# Designing a minibinder against a DUF3090 family protein

The target is a DUF3090 family protein from an Acidimicrobiia bacterium.

Target sequence: MNLGNVDAFAAGAVGEPGQRTFLVRVVVNDASYWMLLEKQQVQSLAERCLDLLRTNYPLPPEQPADDIGVPEEVIFRVGQIAVGFGDDEYTFQFAPTDPEVASVEFTATPSQVLGMCYQALDSVGKGRKPCPKCGLPMDGESCVACPKENGHRR

Starting binder: MDDRAPYEIELHEDDDPVVSARRTVSSREELIAVLRRFVRDEAVLEFFERFIRRGEFAEVISSGYPTLKIFVDEGKWTVIFTYPRGRRRDR

The two are predicted to dock like this:
Amino acid sequence: MNLGNVDAFAAGAVGEPGQRTFLVRVVVNDASYWMLLEKQQVQSLAERCLDLLRTNYPLPPEQPADDIGVPEEVIFRVGQIAVGFGDDEYTFQFAPTDPEVASVEFTATPSQVLGMCYQALDSVGKGRKPCPKCGLPMDGESCVACPKENGHRR
Amino acid sequence: MDDRAPYEIELHEDDDPVVSARRTVSSREELIAVLRRFVRDEAVLEFFERFIRRGEFAEVISSGYPTLKIFVDEGKWTVIFTYPRGRRRDR
Repeated sequence: MNLGNVDAFAAGAVGEPGQRTFLVRVVVNDASYWMLLEKQQVQSLAERCLDLLRTNYPLPPEQPADDIGVPEEVIFRVGQIAVGFGDDEYTFQFAPTDPEVASVEFTATPSQVLGMCYQALDSVGKGRKPCPKCGLPMDGESCVACPKENGHRR
Repeated sequence: MDDRAPYEIELHEDDDPVVSARRTVSSREELIAVLRRFVRDEAVLEFFERFIRRGEFAEVISSGYPTLKIFVDEGKWTVIFTYPRGRRRDR
């Protein structure tokens, strides 16, 4: 199922500690699609996408992610996540653990990906404080490799 | 998996729970064969083929173990296969 360019891309947790559910939500033409993930999958998604953003371009302006919301129905549990980058667009494919269920493919802008990454890392890194400039989890009170600080070093 | 092809073992910290093996894949057919061992969804396979054909970046971000990373760099395909250390005989 190819959703094309999404209007919103969100990833993170809902619920209380010990009962949290990790999800991706994408919005296309006022329709929401929720996919179920494990915490480690959400963390890996965000960390890998931030590495891609830092490698390919200076960080774009953030488009803040929408709330995950309360899903009426999760379309599937995610087994595989693939990401590609070309023509200044990120293409994602989320494949279900159930082989009889169709995969989901969509494209997102660099700004949408950045917003999703900050939201996701906030959800998984709550034992670390996010950097006030870039949103990455910090080791203590400093953001050693802060992308937004690096933008000042021209 | 063809065990005849050499793999470069990627060393991690001693307490890292995983081990990575790397090799260069020299043909599209070999790359597809590797992908089919780890990716069961035809749409994901077609996704990778599109980006590989264009020489653009593509990656499998997350799955259970074992995991697979495929990078395209200057027309060469690098395949990284990561598995838990507990797959050795001392498990």

All structures and binding changes described here are computational predictions, not experimental observations.

## The second helix and second strand

Trial 1 combines F47Y and F57L, and the predicted binding of this variant is far weaker than that of the starting design. Originally, F47 in the binder's second helix lies across the target's strands, against A82, V83, G84, T91, Q93 and E105. F57, in the binder's second strand, rests on target L52 and makes a backbone hydrogen bond with target F85.

The variant cannot be placed reliably on the target, so its contacts are unknown. Tyrosine's hydroxyl may be hard to bury, or leucine may cover L52 less well, but the two effects cannot be separated. Both substitutions are dropped.

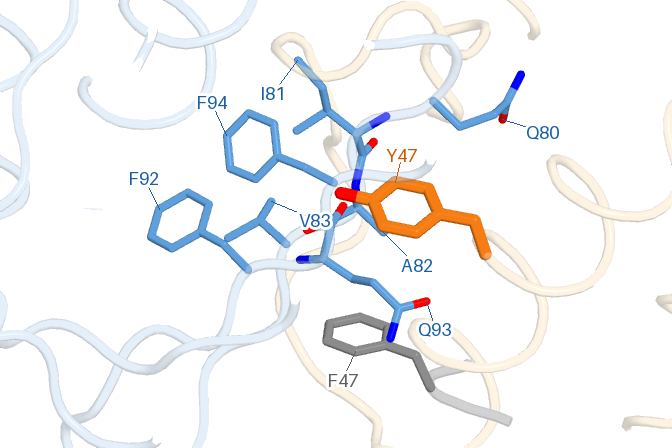
F47Y overlaid on the starting pose near target A82, V83 and Q93, with the old side chain gray, the new one orange and target residues blue. Each close-up shows one of several predicted models, with close polar atoms joined by dashes; the text counts only contacts that most of the models share.

## Outside the contact surface

Trial 2 introduces E74R and W77P, and predicted binding improves. Neither position, in a binder loop and the fourth strand respectively, makes steady contact with the target before or after. Elsewhere, binder S62 gains a backbone hydrogen bond to target S44, and binder S63 meets target Q40, while binder D41 and A43 lose hydrogen bonds to target S103 and Q93. This suggests a shift in how the binder sits, though neither substitution can be credited alone. Both are carried forward.

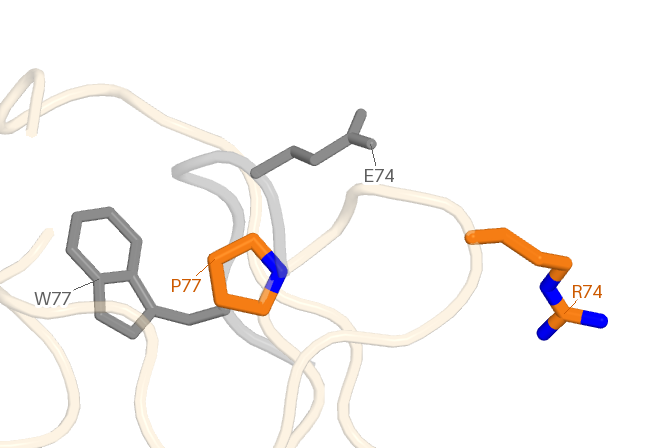
E74R and W77P, with the old binder overlaid on the new pose and no target residue near enough to draw.

## Along the target's strands

Trial 3 makes A58V, and binding is predicted to be weaker than in the best design so far. This position in the binder's second strand only grazes target V83 and G84, whether it holds alanine or valine. Binder F47 gains contact with target F92, but binder S62 and S63 lose their new contacts. A branched side chain may displace the strand without adding useful surface. A58 stays.

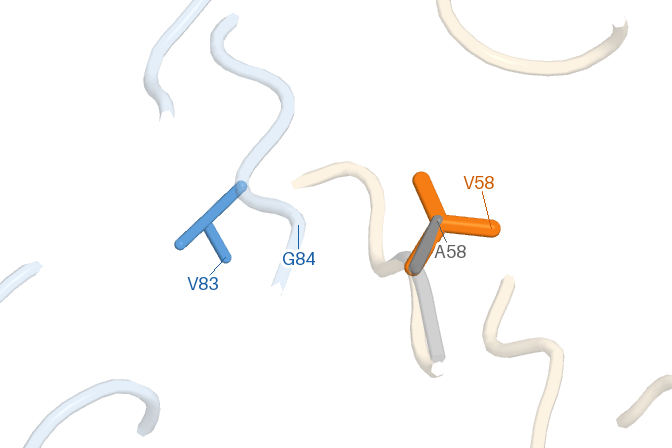
A58V beside target V83 and G84.

Trial 4 pairs A43Q with F51Y in the binder's second helix, and computed binding is on par with the best design so far. A43 only brushes target Q93 and S103, whereas glutamine hydrogen bonds with Q93, V101 and S103 and lies against A102. Tyrosine at 51 keeps the contact with target G84 and adds a hydrogen bond to target T91, while binder E56 loses contact with target G86. Polar groups give up bonds to water when they bind, which may explain why the new bonds bring no net gain. Neither substitution is kept.

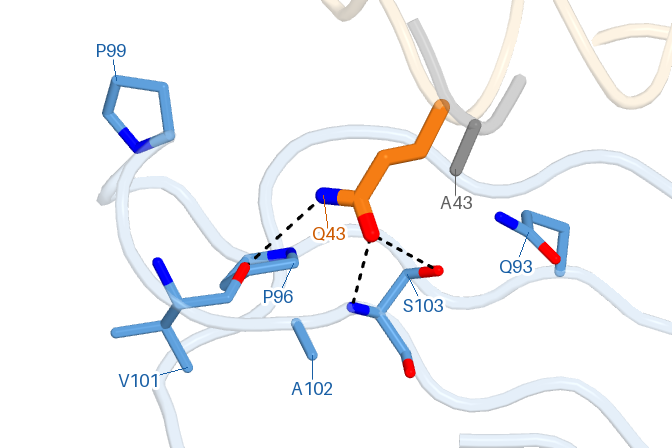
A43Q near target Q93, V101, A102 and S103.

In trial 5, E59V weakens predicted binding. E59, in the binder's second strand, lies against R48 on a target helix and forms a salt bridge with it. Valine preserves the backbone hydrogen bond to target V83 but is uncharged and shorter, and both interactions with R48 disappear. Binder I61 also loses contact with V83, and binder S62 and S63 lose target S44 and Q40. The charge pair probably helps hold this strand in place, and E59 is retained.

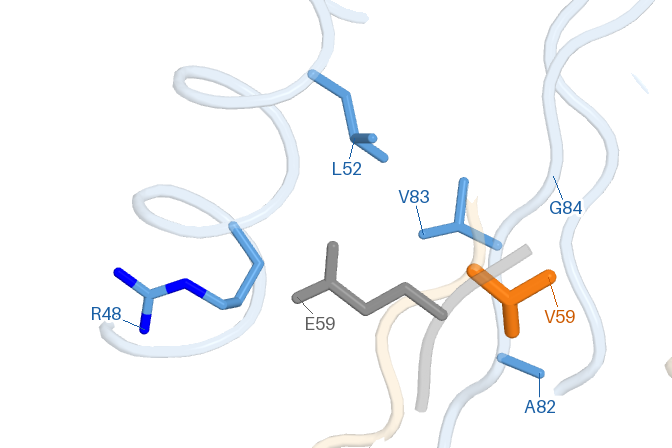
E59V near target R48, L52 and V83.

## A loop near the binder's N-terminus

Trial 6 tests D14A, whose predicted binding is comparable to that of the best design so far. Neither aspartate nor alanine makes steady contact with the target from this loop, so the charge appears to matter little. The substitution is not adopted.

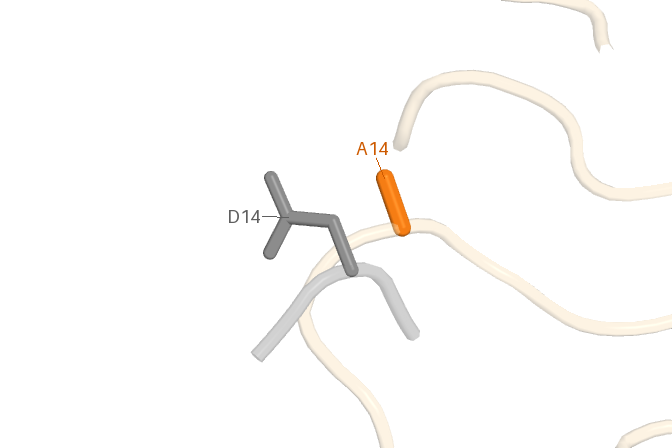
D14A, with no target residue near enough to draw.

## The strand pairing

Trial 7 introduces A58M, and modelled binding weakens. Methionine reaches target A82 as well as V83 and G84, but touches each only lightly. Binder D41 regains its hydrogen bond to target S103, and binder S63 meets target Q41. However, binder I61 loses side-chain contact with target I81 and V83, and binder S62 loses its bond to target S44. Like valine, the larger residue seems to unsettle the neighboring stretch, so alanine remains.

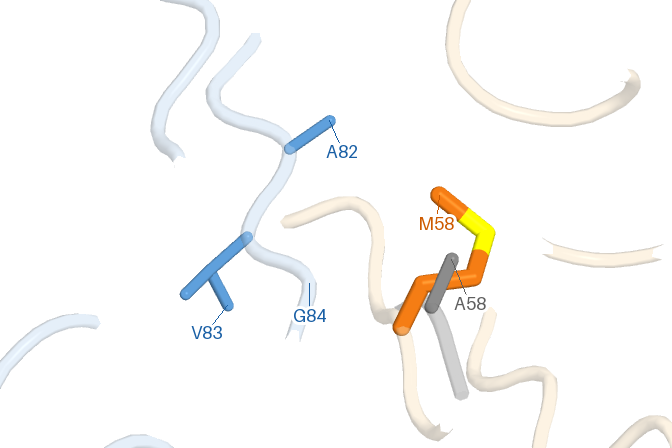
A58M beside target A82, V83 and G84.

Trial 8 combines A58V and E59L, and predicted binding again falls below the best design so far. V58 grazes only target V83. Leucine at 59 keeps the backbone bond to V83 and still lies against target R48, but cannot form the salt bridge. Binder I61, S62 and S63 lose the same contacts as in trial 5. Since A58V is unfavorable alone, leucine's share of the decline is uncertain. Both are discarded.

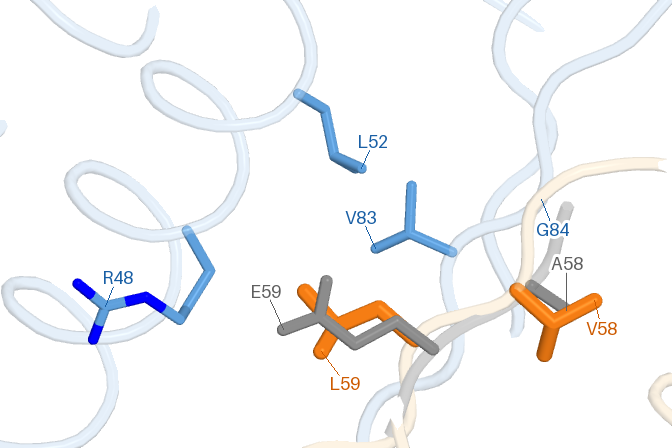
A58V and E59L near target R48, L52, V83 and G84.

## The helix over the target's sheet

Trial 9 makes V44H and F47S, and the variant is predicted to bind far more weakly than the best design so far. Binder V44 lightly touches target Q80, A82, Q93 and A95, while F47 covers a broad patch of the sheet. No dependable pose emerges for the variant. Replacing a large ring with a small polar group is a plausible cause, although the histidine may contribute. Neither is kept.

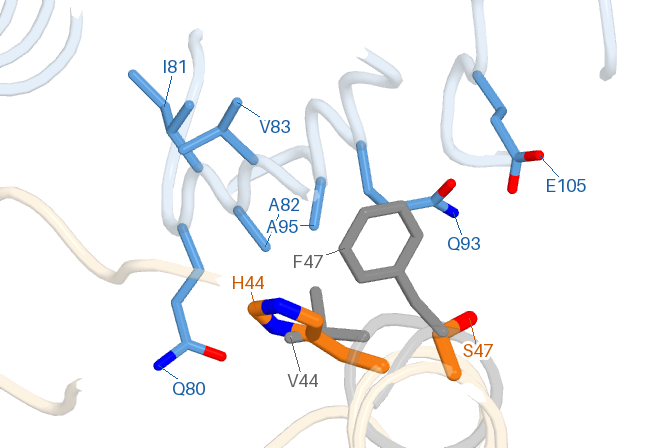
V44H and F47S overlaid on the earlier pose near target Q80, A82, Q93 and A95.

Trial 10 introduces F48V, and computed binding improves. Binder F48 only skims target A82, and valine makes no steady contact at all. The contacts do not explain the gain, though removing a bulky neighbor might help the helix settle. F48V joins the best design so far.

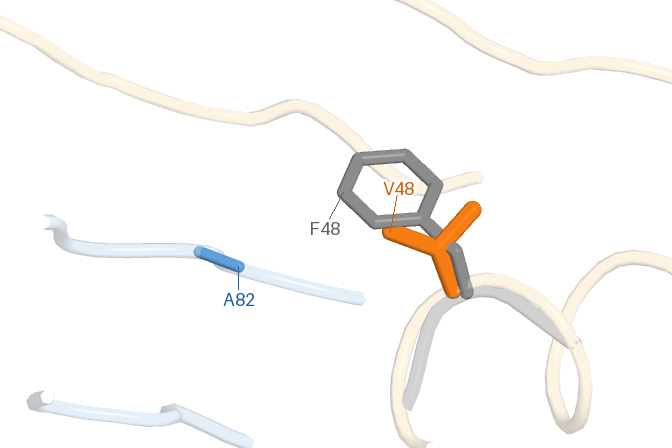
F48V near target A82.

In trial 11, F47A sharply reduces predicted binding. Phenylalanine here contacts target A82, V83, G84, T91, F92, Q93 and E105, whereas alanine retains only Q93. Binder F51 picks up A82 and V83, and binder E56 meets target F85, but binder I61 and S63 lose contacts.

This trial isolates position 47. Glycine and alanine leave a shallow patch on the target's sheet, which a broad ring can probably fill and a methyl group cannot. F47 stays.

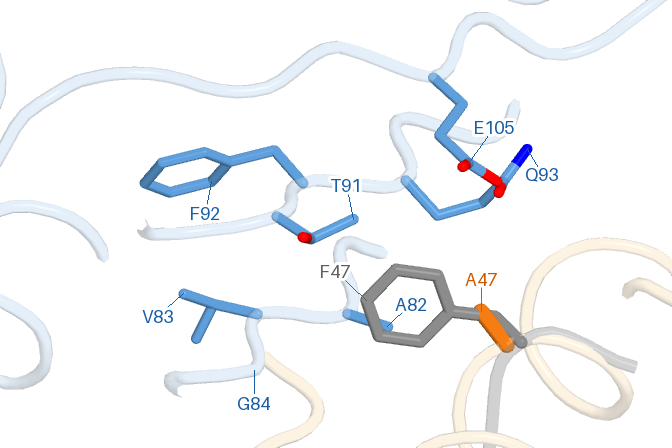
F47A over target A82, V83, G84, T91, F92, Q93 and E105.

Trial 12 pairs F47S with F51Q, and predicted binding is far below that of the best design so far. Serine, like alanine, reaches only target Q93. Glutamine at 51 keeps target G84 but gives up T91, and binder I61 loses side-chain contact with target I81 and V83. Because shrinking F47 is so costly alone, little can be concluded about F51Q. Both phenylalanines remain.

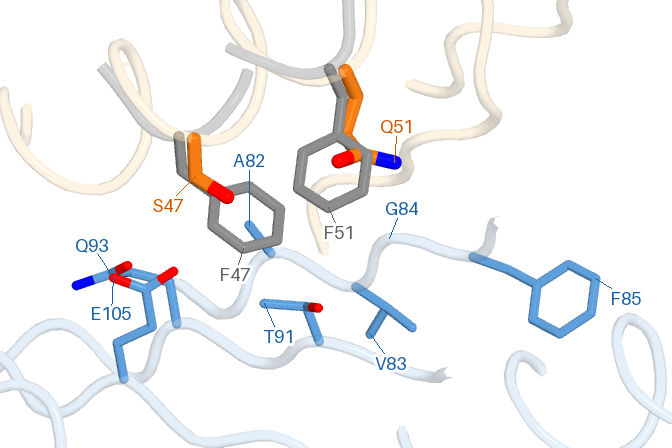
F47S and F51Q over target G84, T91, Q93 and their neighbors.

## The second strand and the loop after it

Trial 13 makes E59W, and modelled binding is weaker than in the best design so far. Tryptophan lies against target R48 and V83 and keeps the backbone bond, but the salt bridge is gone. Binder F38 and S62 gain hydrogen bonds to target Q80, while binder I61 and S63 lose target V83 and Q40. Every replacement tried at 59 removes the negative charge, and added bulk does not appear to compensate. E59 is retained.

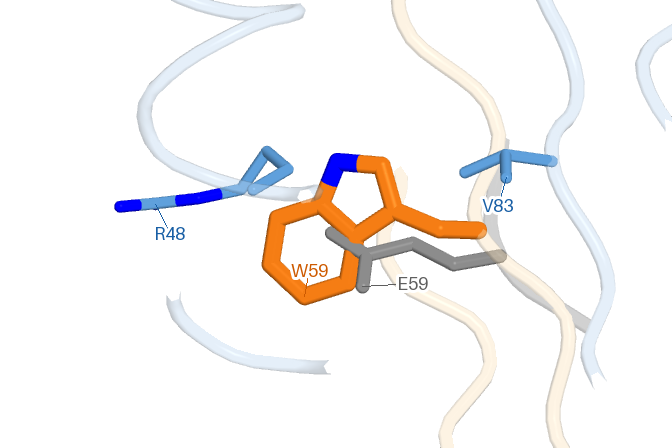
E59W beside target R48 and V83.

Trial 14 introduces Y65G, and predicted binding improves. This binder loop position makes no steady target contact with either residue. Elsewhere, binder F38 gains a backbone hydrogen bond to target Q80, and binder K69 forms a salt bridge with target D51. Glycine allows backbone angles that tyrosine disfavors, so the loop may let other parts of the binder sit better. Y65G is carried forward.

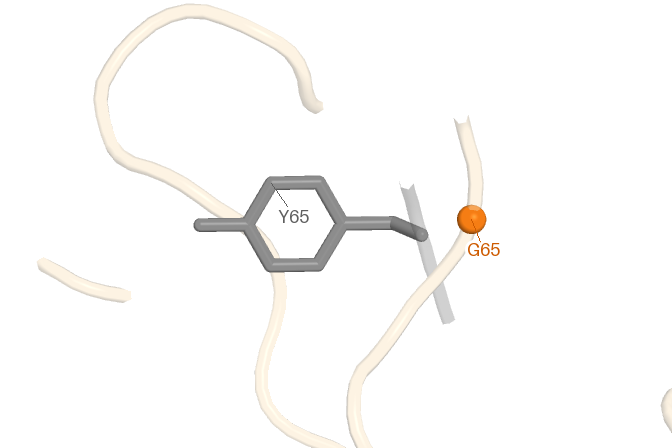
Y65G, with no target residue near enough to draw.

Trial 15 applies A58V to this updated design, and computed binding becomes far weaker. Where alanine grazes target V83 and G84, valine presses on G84, and binder F38 loses its bond to target Q80. Crowding at the strand pairing is again a plausible explanation, and A58 stays.

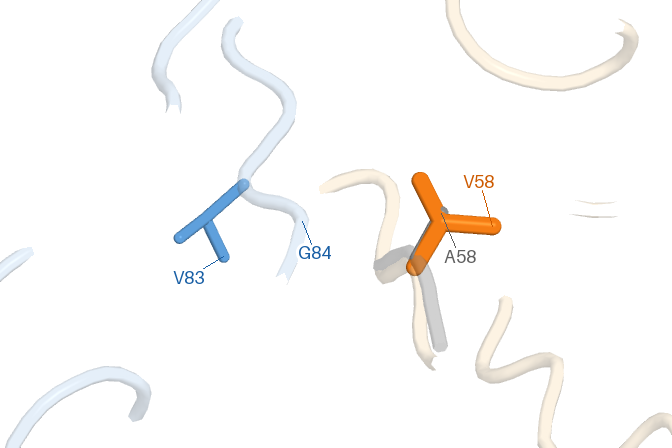
A58V in the updated design, beside target V83 and G84.

## What the target wants from a binder

The best design overall comes from trial 14 and carries F48V, Y65G, E74R and W77P. It is predicted to bind far better than the starting design, with a confidently modelled interface.

Final binder: MDDRAPYEIELHEDDDPVVSARRTVSSREELIAVLRRFVRDEAVLEFVERFIRRGEFAEVISSGGPTLKIFVDRGKPTVIFTYPRGRRRDR

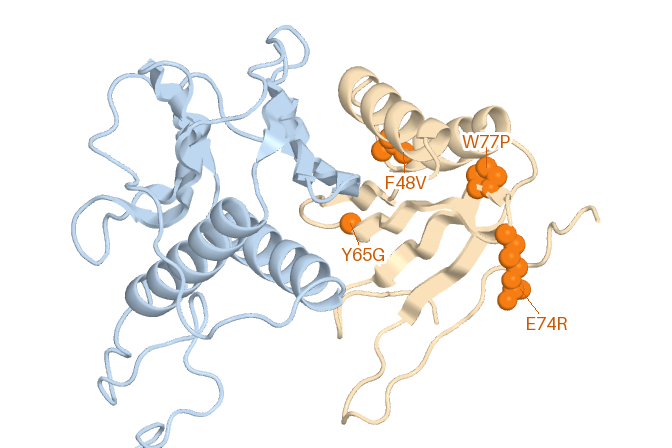
The final complex, with the target pale blue, the binder pale orange and the side chains that differ from the start as orange spheres.

The predictions favor a phenylalanine at binder position 47, covering the target's sheet around A82, G84 and Q93. Binder F51 extends this cover to target F85 and T91, and binder R50 pairs with target E105. Tyrosine at 51 appears tolerable, at least alongside A43Q.

They also favor a binder strand whose backbone at 57, 59 and 61 pairs with target F85, V83 and I81. Position 58 does best with a small alanine, and 59 with a glutamate facing target R48. The hydrophobic binder residues F57 and I61 rest on the target's helix, at L52 and at S44, L45 and R48 respectively, though neither is tested alone.

The changes to avoid are shrinking F47, enlarging A58 and trading the charge of E59 for a hydrophobic side chain. Extra hydrogen bonds do not guarantee an improvement. The predicted gains all come from positions with little or no target contact, which suggests keeping the central contacts intact and adjusting the binder around them.